User: The target is an RNA polymerase sigma factor, or possibly one domain of it. The site is a mostly helical surface with hydrophobic, polar and charged side chains.

Target sequence: MHIDEKELINDLKDETRRAMAFHILVKSYQERLYWHVRKIVVNHDDADDVLQNVLLKVWKSVGNFRADSSLYTWLYRIATNEALSFINERKRKSRHLLDEGSEFLLSTLEADQYFDGDQAQLKLQKAILTLPDKQRLVFNMKYFDEMKYQEISEILETSVGALKASYHHAVKKIEAYIENN

Starting minibinder, 64 residues: MSPEERLEELEERQAEVLRALLELANDGGGDSDVDQDDIVRVYLSTLREVRRLRWRIERERRRR

Here is the predicted structure of the unmutated complex.
Amino acid sequence: MHIDEKELINDLKDETRRAMAFHILVKSYQERLYWHVRKIVVNHDDADDVLQNVLLKVWKSVGNFRADSSLYTWLYRIATNEALSFINERKRKSRHLLDEGSEFLLSTLEADQYFDGDQAQLKLQKAILTLPDKQRLVFNMKYFDEMKYQEISEILETSVGALKASYHHAVKKIEAYIENN
Amino acid sequence: MSPEERLEELEERQAEVLRALLELANDGGGDSDVDQDDIVRVYLSTLREVRRLRWRIERERRRR
């Protein structure tokens, strides 16, 4: 990594260097945060909207960042919370038209003109969307982002044991979906 | 105007907004927190516009 997180954090807390540091942070993390958010909210335009809110919140909150965790962990925590809030609000609004939360996300995936994958990849994404949101989040972070359980534990504030169980259940449900569809 | 020319204009605008943000931070005067938040919102808005236009350009290229 070309960024020294300690130096970047110090610059973010310095009034005269804060703006450049924020620009560097945005350039360094925006793509990773975008994909993390998009795996939660599915739709490309929604992911852009959520990322906008995430980065603005980072700008407003960085003075309160304590070195209890890495910058990476803190950024992903904000991104996760904003994305979950967004999707939960969308699910609440859509309940009058759709009976289940998974139907909402599946229709969002099927309508997404920016989805870039073949039929097998589409089937996998549909299987993942049948998971409860927390299981889906753990699966995505472990399987696609290849995060270690300790990293996920720090981001989600959930024990490693609970994460391992959640991942196991997610894998079982995905396998069952693929076998039956 | 072509999408590529529009992208160049947006990137120039982004550079201008970044310069304004940096100048305000170095000035150290006035109600800087309020002004900085406004400039940051514009900065993030131009980044969003750049991302959306890049995705549109890439999508159109793949359709060809």

How does the binder sit?

Reply: All structures and outcomes here are computed, with binding inferred from modelled complexes rather than measured. The binder's second helix runs from target W59, past F22, L55 and L56, to the acidic D45, D48 and D49. Its first helix covers target A19, M20 and H23. Each variant is compared with the parent, the best design so far.

User: What do D37->E and L44->Q in the second helix do?

Reply: They make a much poorer predicted binder. Binder L44 nestles among target F22, Q52, L55 and L56, whereas glutamine loses F22 and L56. Binder residue 37 trades its hydrogen bond to target W59 for contact with L56. A polar amide probably suits this hydrophobic patch badly, though either substitution could contribute.

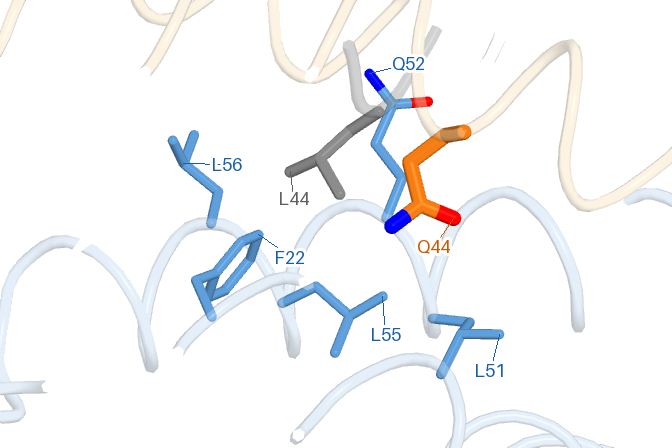
L44->Q beside target F22, Q52, L55 and L56, with the old side chain gray, the new one orange and target residues blue. These views use one predicted model apiece and draw its polar contacts as dashes; some don't hold up in repeat predictions, and the text doesn't count them.

User: And A25->G in the first helix with L47->V in the second?

Reply: This variant is a much better predicted binder and becomes the parent. Binder L47 only grazes target V26 and Q30, while valine settles against both. Binder G25 loses alanine's faint contact with target A19. Smaller side chains may let the helices seat closer, as binder Y43 now reaches target V26 and binder R48 hydrogen-bonds to target Q52. Neither substitution can be credited alone.

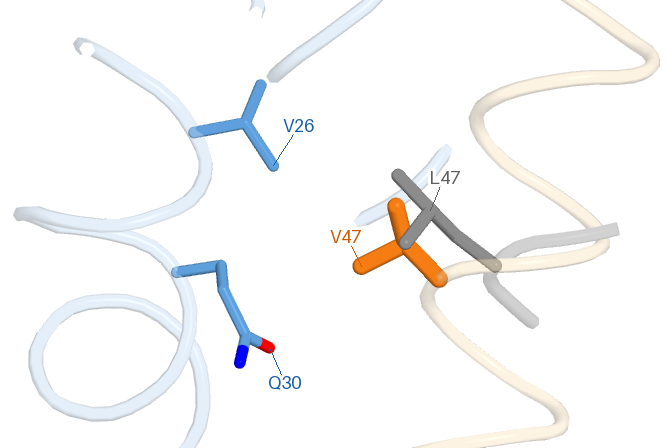
L47->V beside target V26 and Q30.

User: What about E5->Q and R41->K?

Reply: Predicted binding is essentially unchanged, so the parent stays. Binder residue 5, in the first helix, has no lasting contact either way. Lysine at 41 still leans on target L56, dropping both a backbone hydrogen bond to target Q52 and a close approach to the like-charged K60, effects that may cancel.

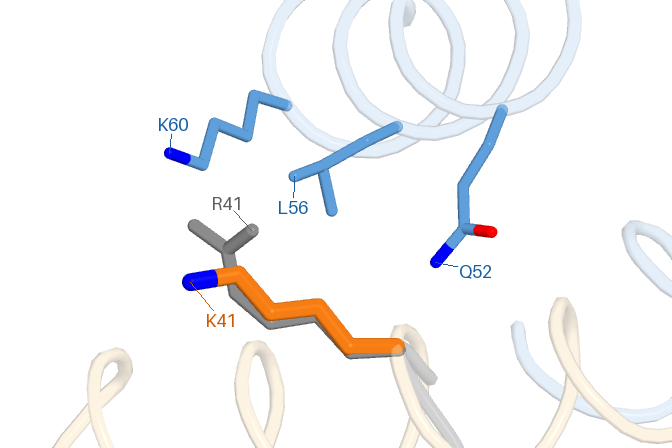
R41->K near target Q52, L56 and K60.

User: How do G29->H and Q36->Y fare?

Reply: They leave predicted binding about level. Binder loop residue 29 stays clear of the target, and residue 36 rests against target W59 as either glutamine or tyrosine, so the ring seems to add little.

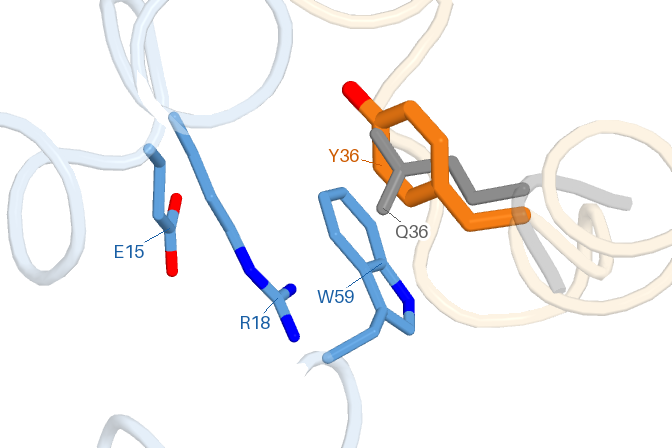
Q36->Y near target E15, R18 and W59.

User: And D37->R with W55->K?

Reply: These are predicted to weaken binding greatly. Lysine loses the contacts binder W55 makes with target E31, Y34 and W35. Binder R37 hydrogen-bonds to target N53 instead of W59, and the whole binder shifts. Reversed charge near target K60 and lost aromatic packing are both plausible causes.

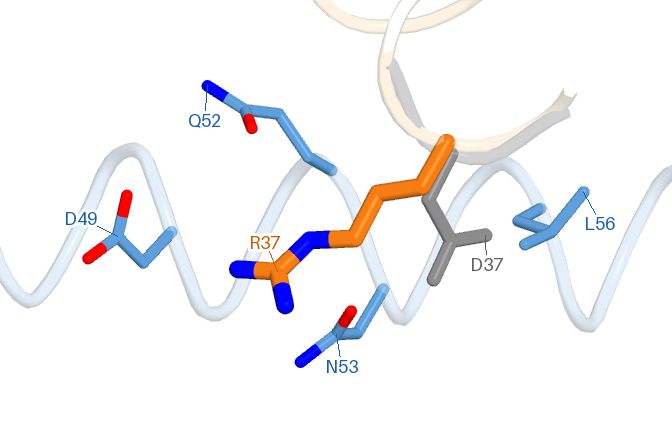
D37->R near target Q52, N53 and L56, with the old binder overlaid on the new pose.

User: What happens with Y43->M and R54->T?

Reply: The result is a far poorer predicted binder. Methionine keeps tyrosine's contacts with target F22, H23 and V26 but lacks its hydrogen bond to H23. Binder residue 54 has no steady partner before or after, which suggests, without proving, that the tyrosine's ring or hydroxyl matters.

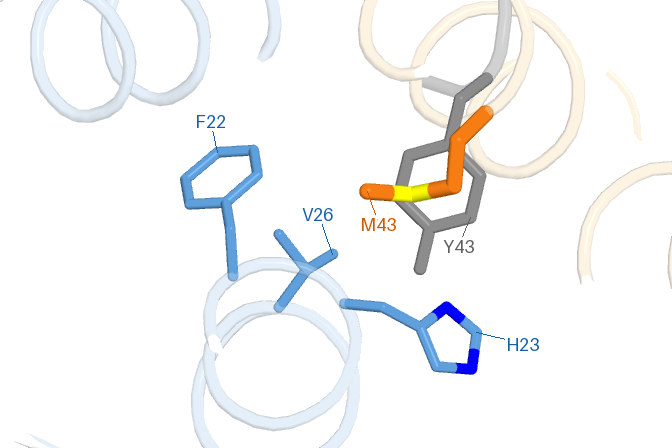
Y43->M beside target F22, H23 and V26.

User: What of D37->S and V47->Y?

Reply: The pair is predicted to weaken binding. Serine gives up the hydrogen bond to target W59 and merely brushes L56 and K60. Tyrosine still meets target V26 and Q30, but binder R48 loses its bond to target Q52. Bulk at 47 may hinder close seating, though the serine could also be responsible.

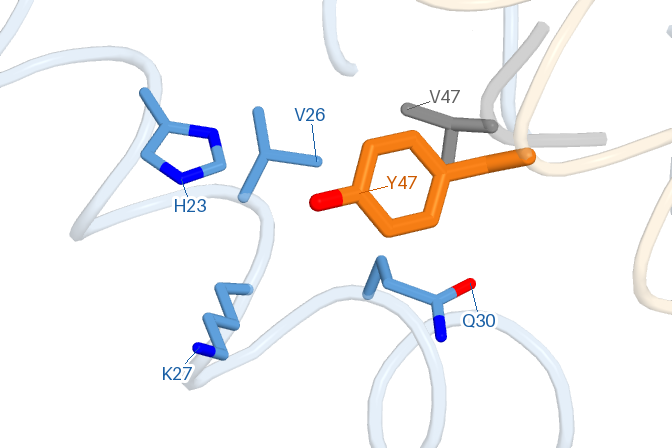
V47->Y near target H23, V26, K27 and Q30.

User: And D37->Q with V40->M?

Reply: Predicted binding holds about steady. Glutamine lies against target K60 instead of bonding to W59, while methionine keeps valine's contacts with target F22 and W59 and adds L56. The hydrogen bond thus appears dispensable, unless the extra packing compensates.

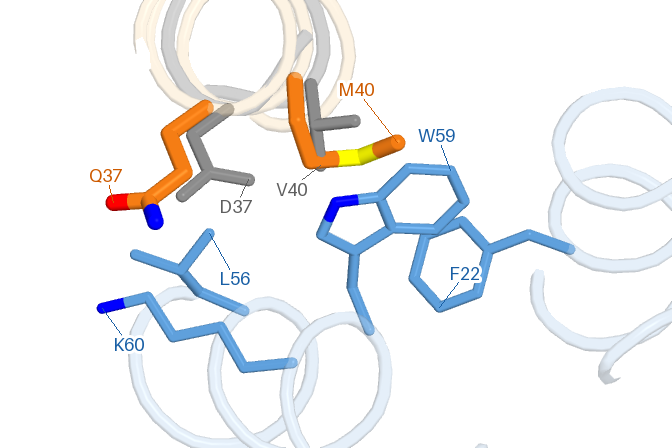
V40->M and D37->Q near target F22, L56, W59 and K60.

User: How about L21->D and R59->K?

Reply: This is a poorer predicted binder. Binder L21 touches target A19 and binder R59 touches target Y114, but neither replacement finds a stable partner. Neighbouring first-helix leucines also lose target M20 and H23, so a charge on that hydrophobic face may be the problem.

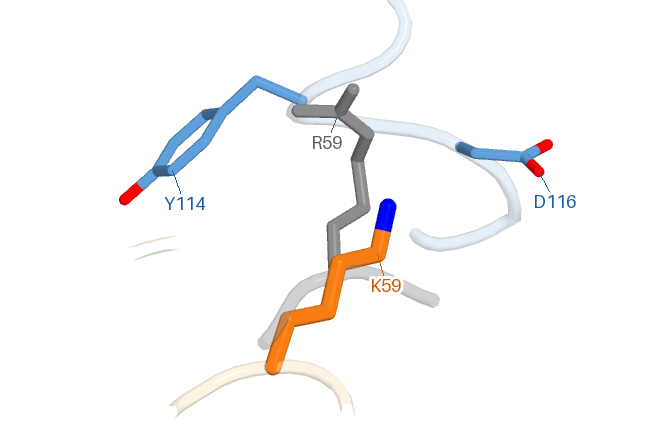
R59->K near target Y114 and D116.

User: What do L44->F and S45->P do?

Reply: They are predicted to weaken binding sharply. Phenylalanine meets the same target residues as leucine, proline loses serine's light touch on target Q52, and binder V40 parts from target F22. Proline may distort the helix, or the ring may crowd the patch; the contacts cannot distinguish these.

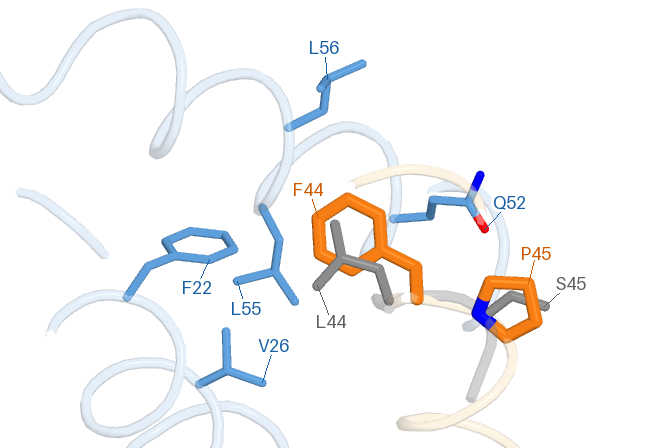
L44->F and S45->P near target F22, Q52, L55 and L56.

User: And R52->V with W55->L?

Reply: The variant is a comparable predicted binder. Valine forfeits arginine's salt bridges to target D45 and D48, though binder R48 picks up D48. Leucine loses target E31 but keeps Y34 and W35, so a smaller hydrophobic side chain apparently suffices against these aromatics.

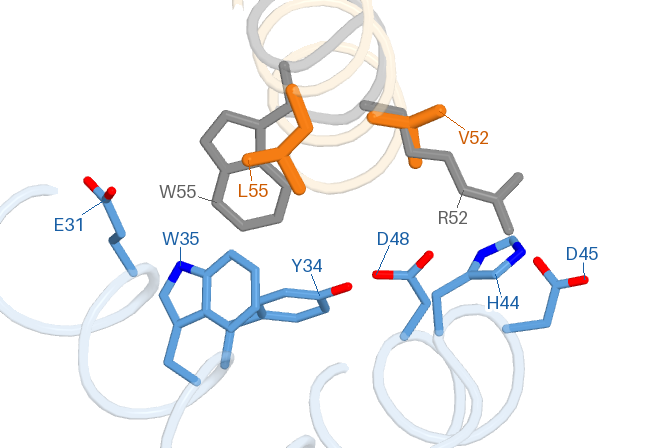
W55->L and R52->V near target Y34, W35, D45 and D48.

User: What about V40->A and R48->K?

Reply: Little changes in predicted binding. Alanine retains target W59 but not F22. Lysine stays against target D48, without arginine's salt bridge to D49 or hydrogen bond to Q52. The contacts do not explain why these losses are tolerated.

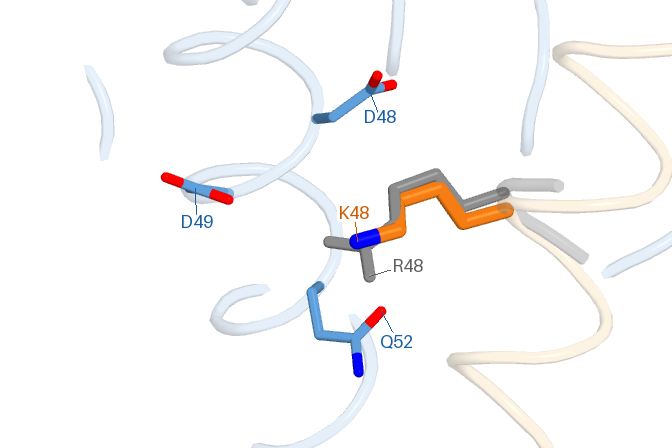
R48->K near target D48, D49 and Q52.

User: How do L22->V and R56->A fare?

Reply: They are predicted to strengthen binding, and this variant becomes the parent. Valine covers target A19 and M20 as leucine does, and binder residue 56 has no lasting contact in either form. Binder L18 now also reaches target A19 and M20, and binder D37 forms a salt bridge with target K60. The shorter valine may let the first helix fit more snugly, but its effect is not isolated.

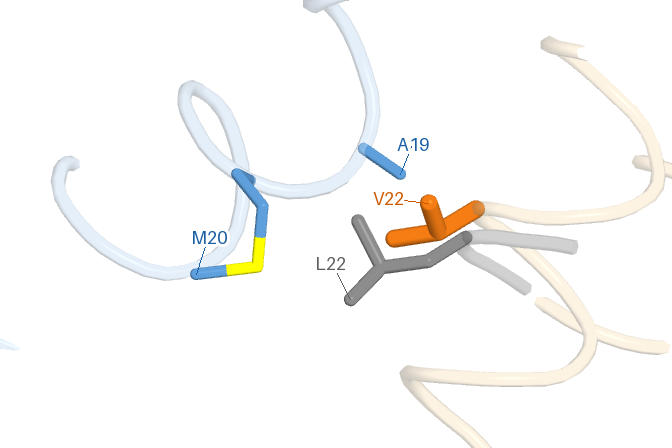
L22->V beside target A19 and M20.

User: And E49->Q with R52->Q?

Reply: Predicted binding is about the same as the parent's. Binder residue 49 has no steady partner either way. At binder position 52, a hydrogen bond to target D48 replaces the salt bridges to D45 and D48, so positive charge seems optional there.

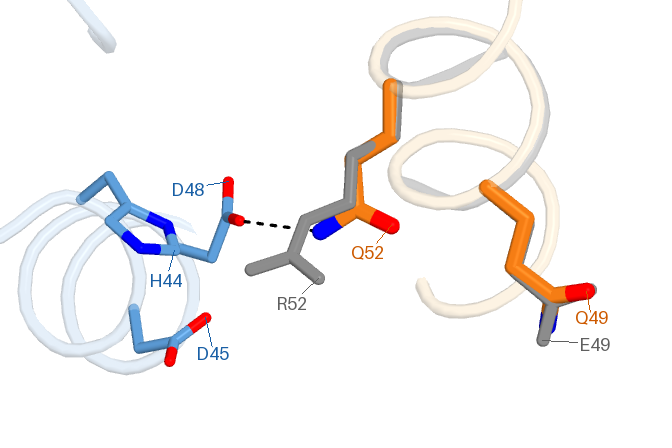
R52->Q and E49->Q near target H44, D45 and D48.

User: What if R52->Q comes with R59->Y?

Reply: That gives a similar predicted binder, and the parent stays. Glutamine again hydrogen-bonds to target D48. Binder R59 has no persistent contact in this parent, and tyrosine reaches target D116 without evident benefit.

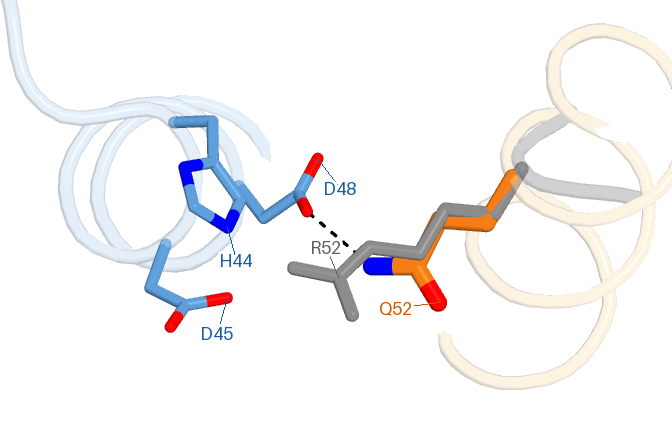
R52->Q near target H44, D45 and D48.

User: What about L44->I and R51->K?

Reply: Together they make a poorer predicted binder. Isoleucine keeps leucine's partners, though its branching differs. Binder R51 hydrogen-bonds to target Q30 and forms a salt bridge with D48, whereas lysine turns to target E31. Binder V47 also loses target Q30. Arginine's broad charged group may span this spot better, but the isoleucine could share the blame.

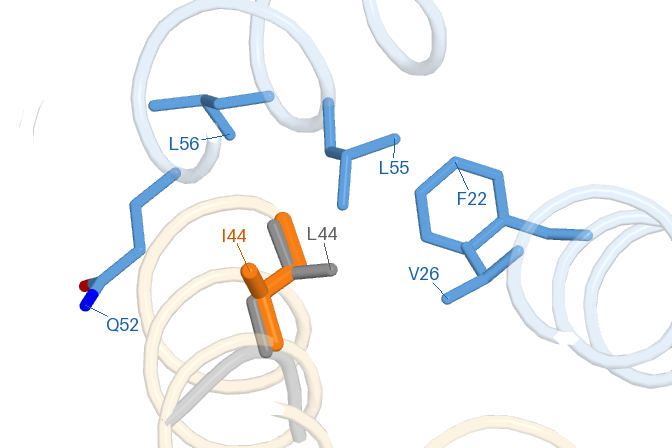
L44->I beside target F22, Q52, L55 and L56.

User: Which design comes out best overall?

Reply: The one carrying A25->G, L47->V, L22->V and R56->A. It is a much better predicted binder than the start, with a confidently modelled interface.

Final sequence: MSPEERLEELEERQAEVLRALVELGNDGGGDSDVDQDDIVRVYLSTVREVRRLRWAIERERRRR

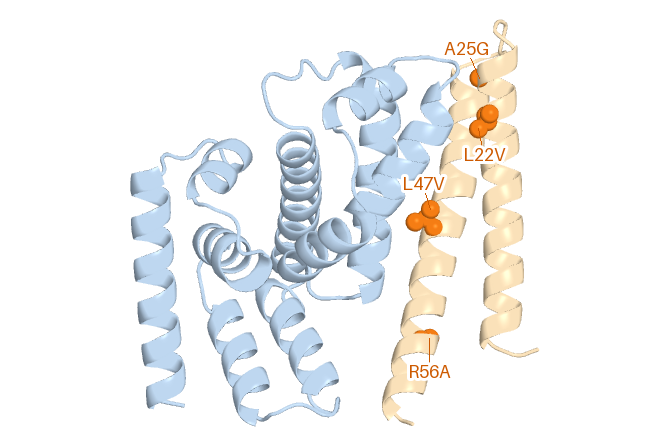
The final complex, with the target pale blue, the binder pale orange and side chains that differ from the start as orange spheres.

User: So what does this target want from a binder?

Reply: The predictions favor a close-fitting hydrophobic face with polar contacts alongside, though paired substitutions make each position's role an inference. On the binder's second helix, they favor leucine at 44 against target F22, L55 and L56, tyrosine at 43 bonding to target H23, compact valine at 47 against target V26 and Q30, and arginine at 51 linking target Q30 and D48. Binder position 55 suits tryptophan or leucine against target Y34 and W35. On the first helix, binder L18, L21 and V22 cover the area around target A19 and M20, with a small residue at 25.

Binder positions 36, 40, 41, 48 and 52 tolerate some change. The predictions argue against charge at binder 21 or 55, arginine at 37, a polar residue at 44, bulk at 47 and proline within the second helix.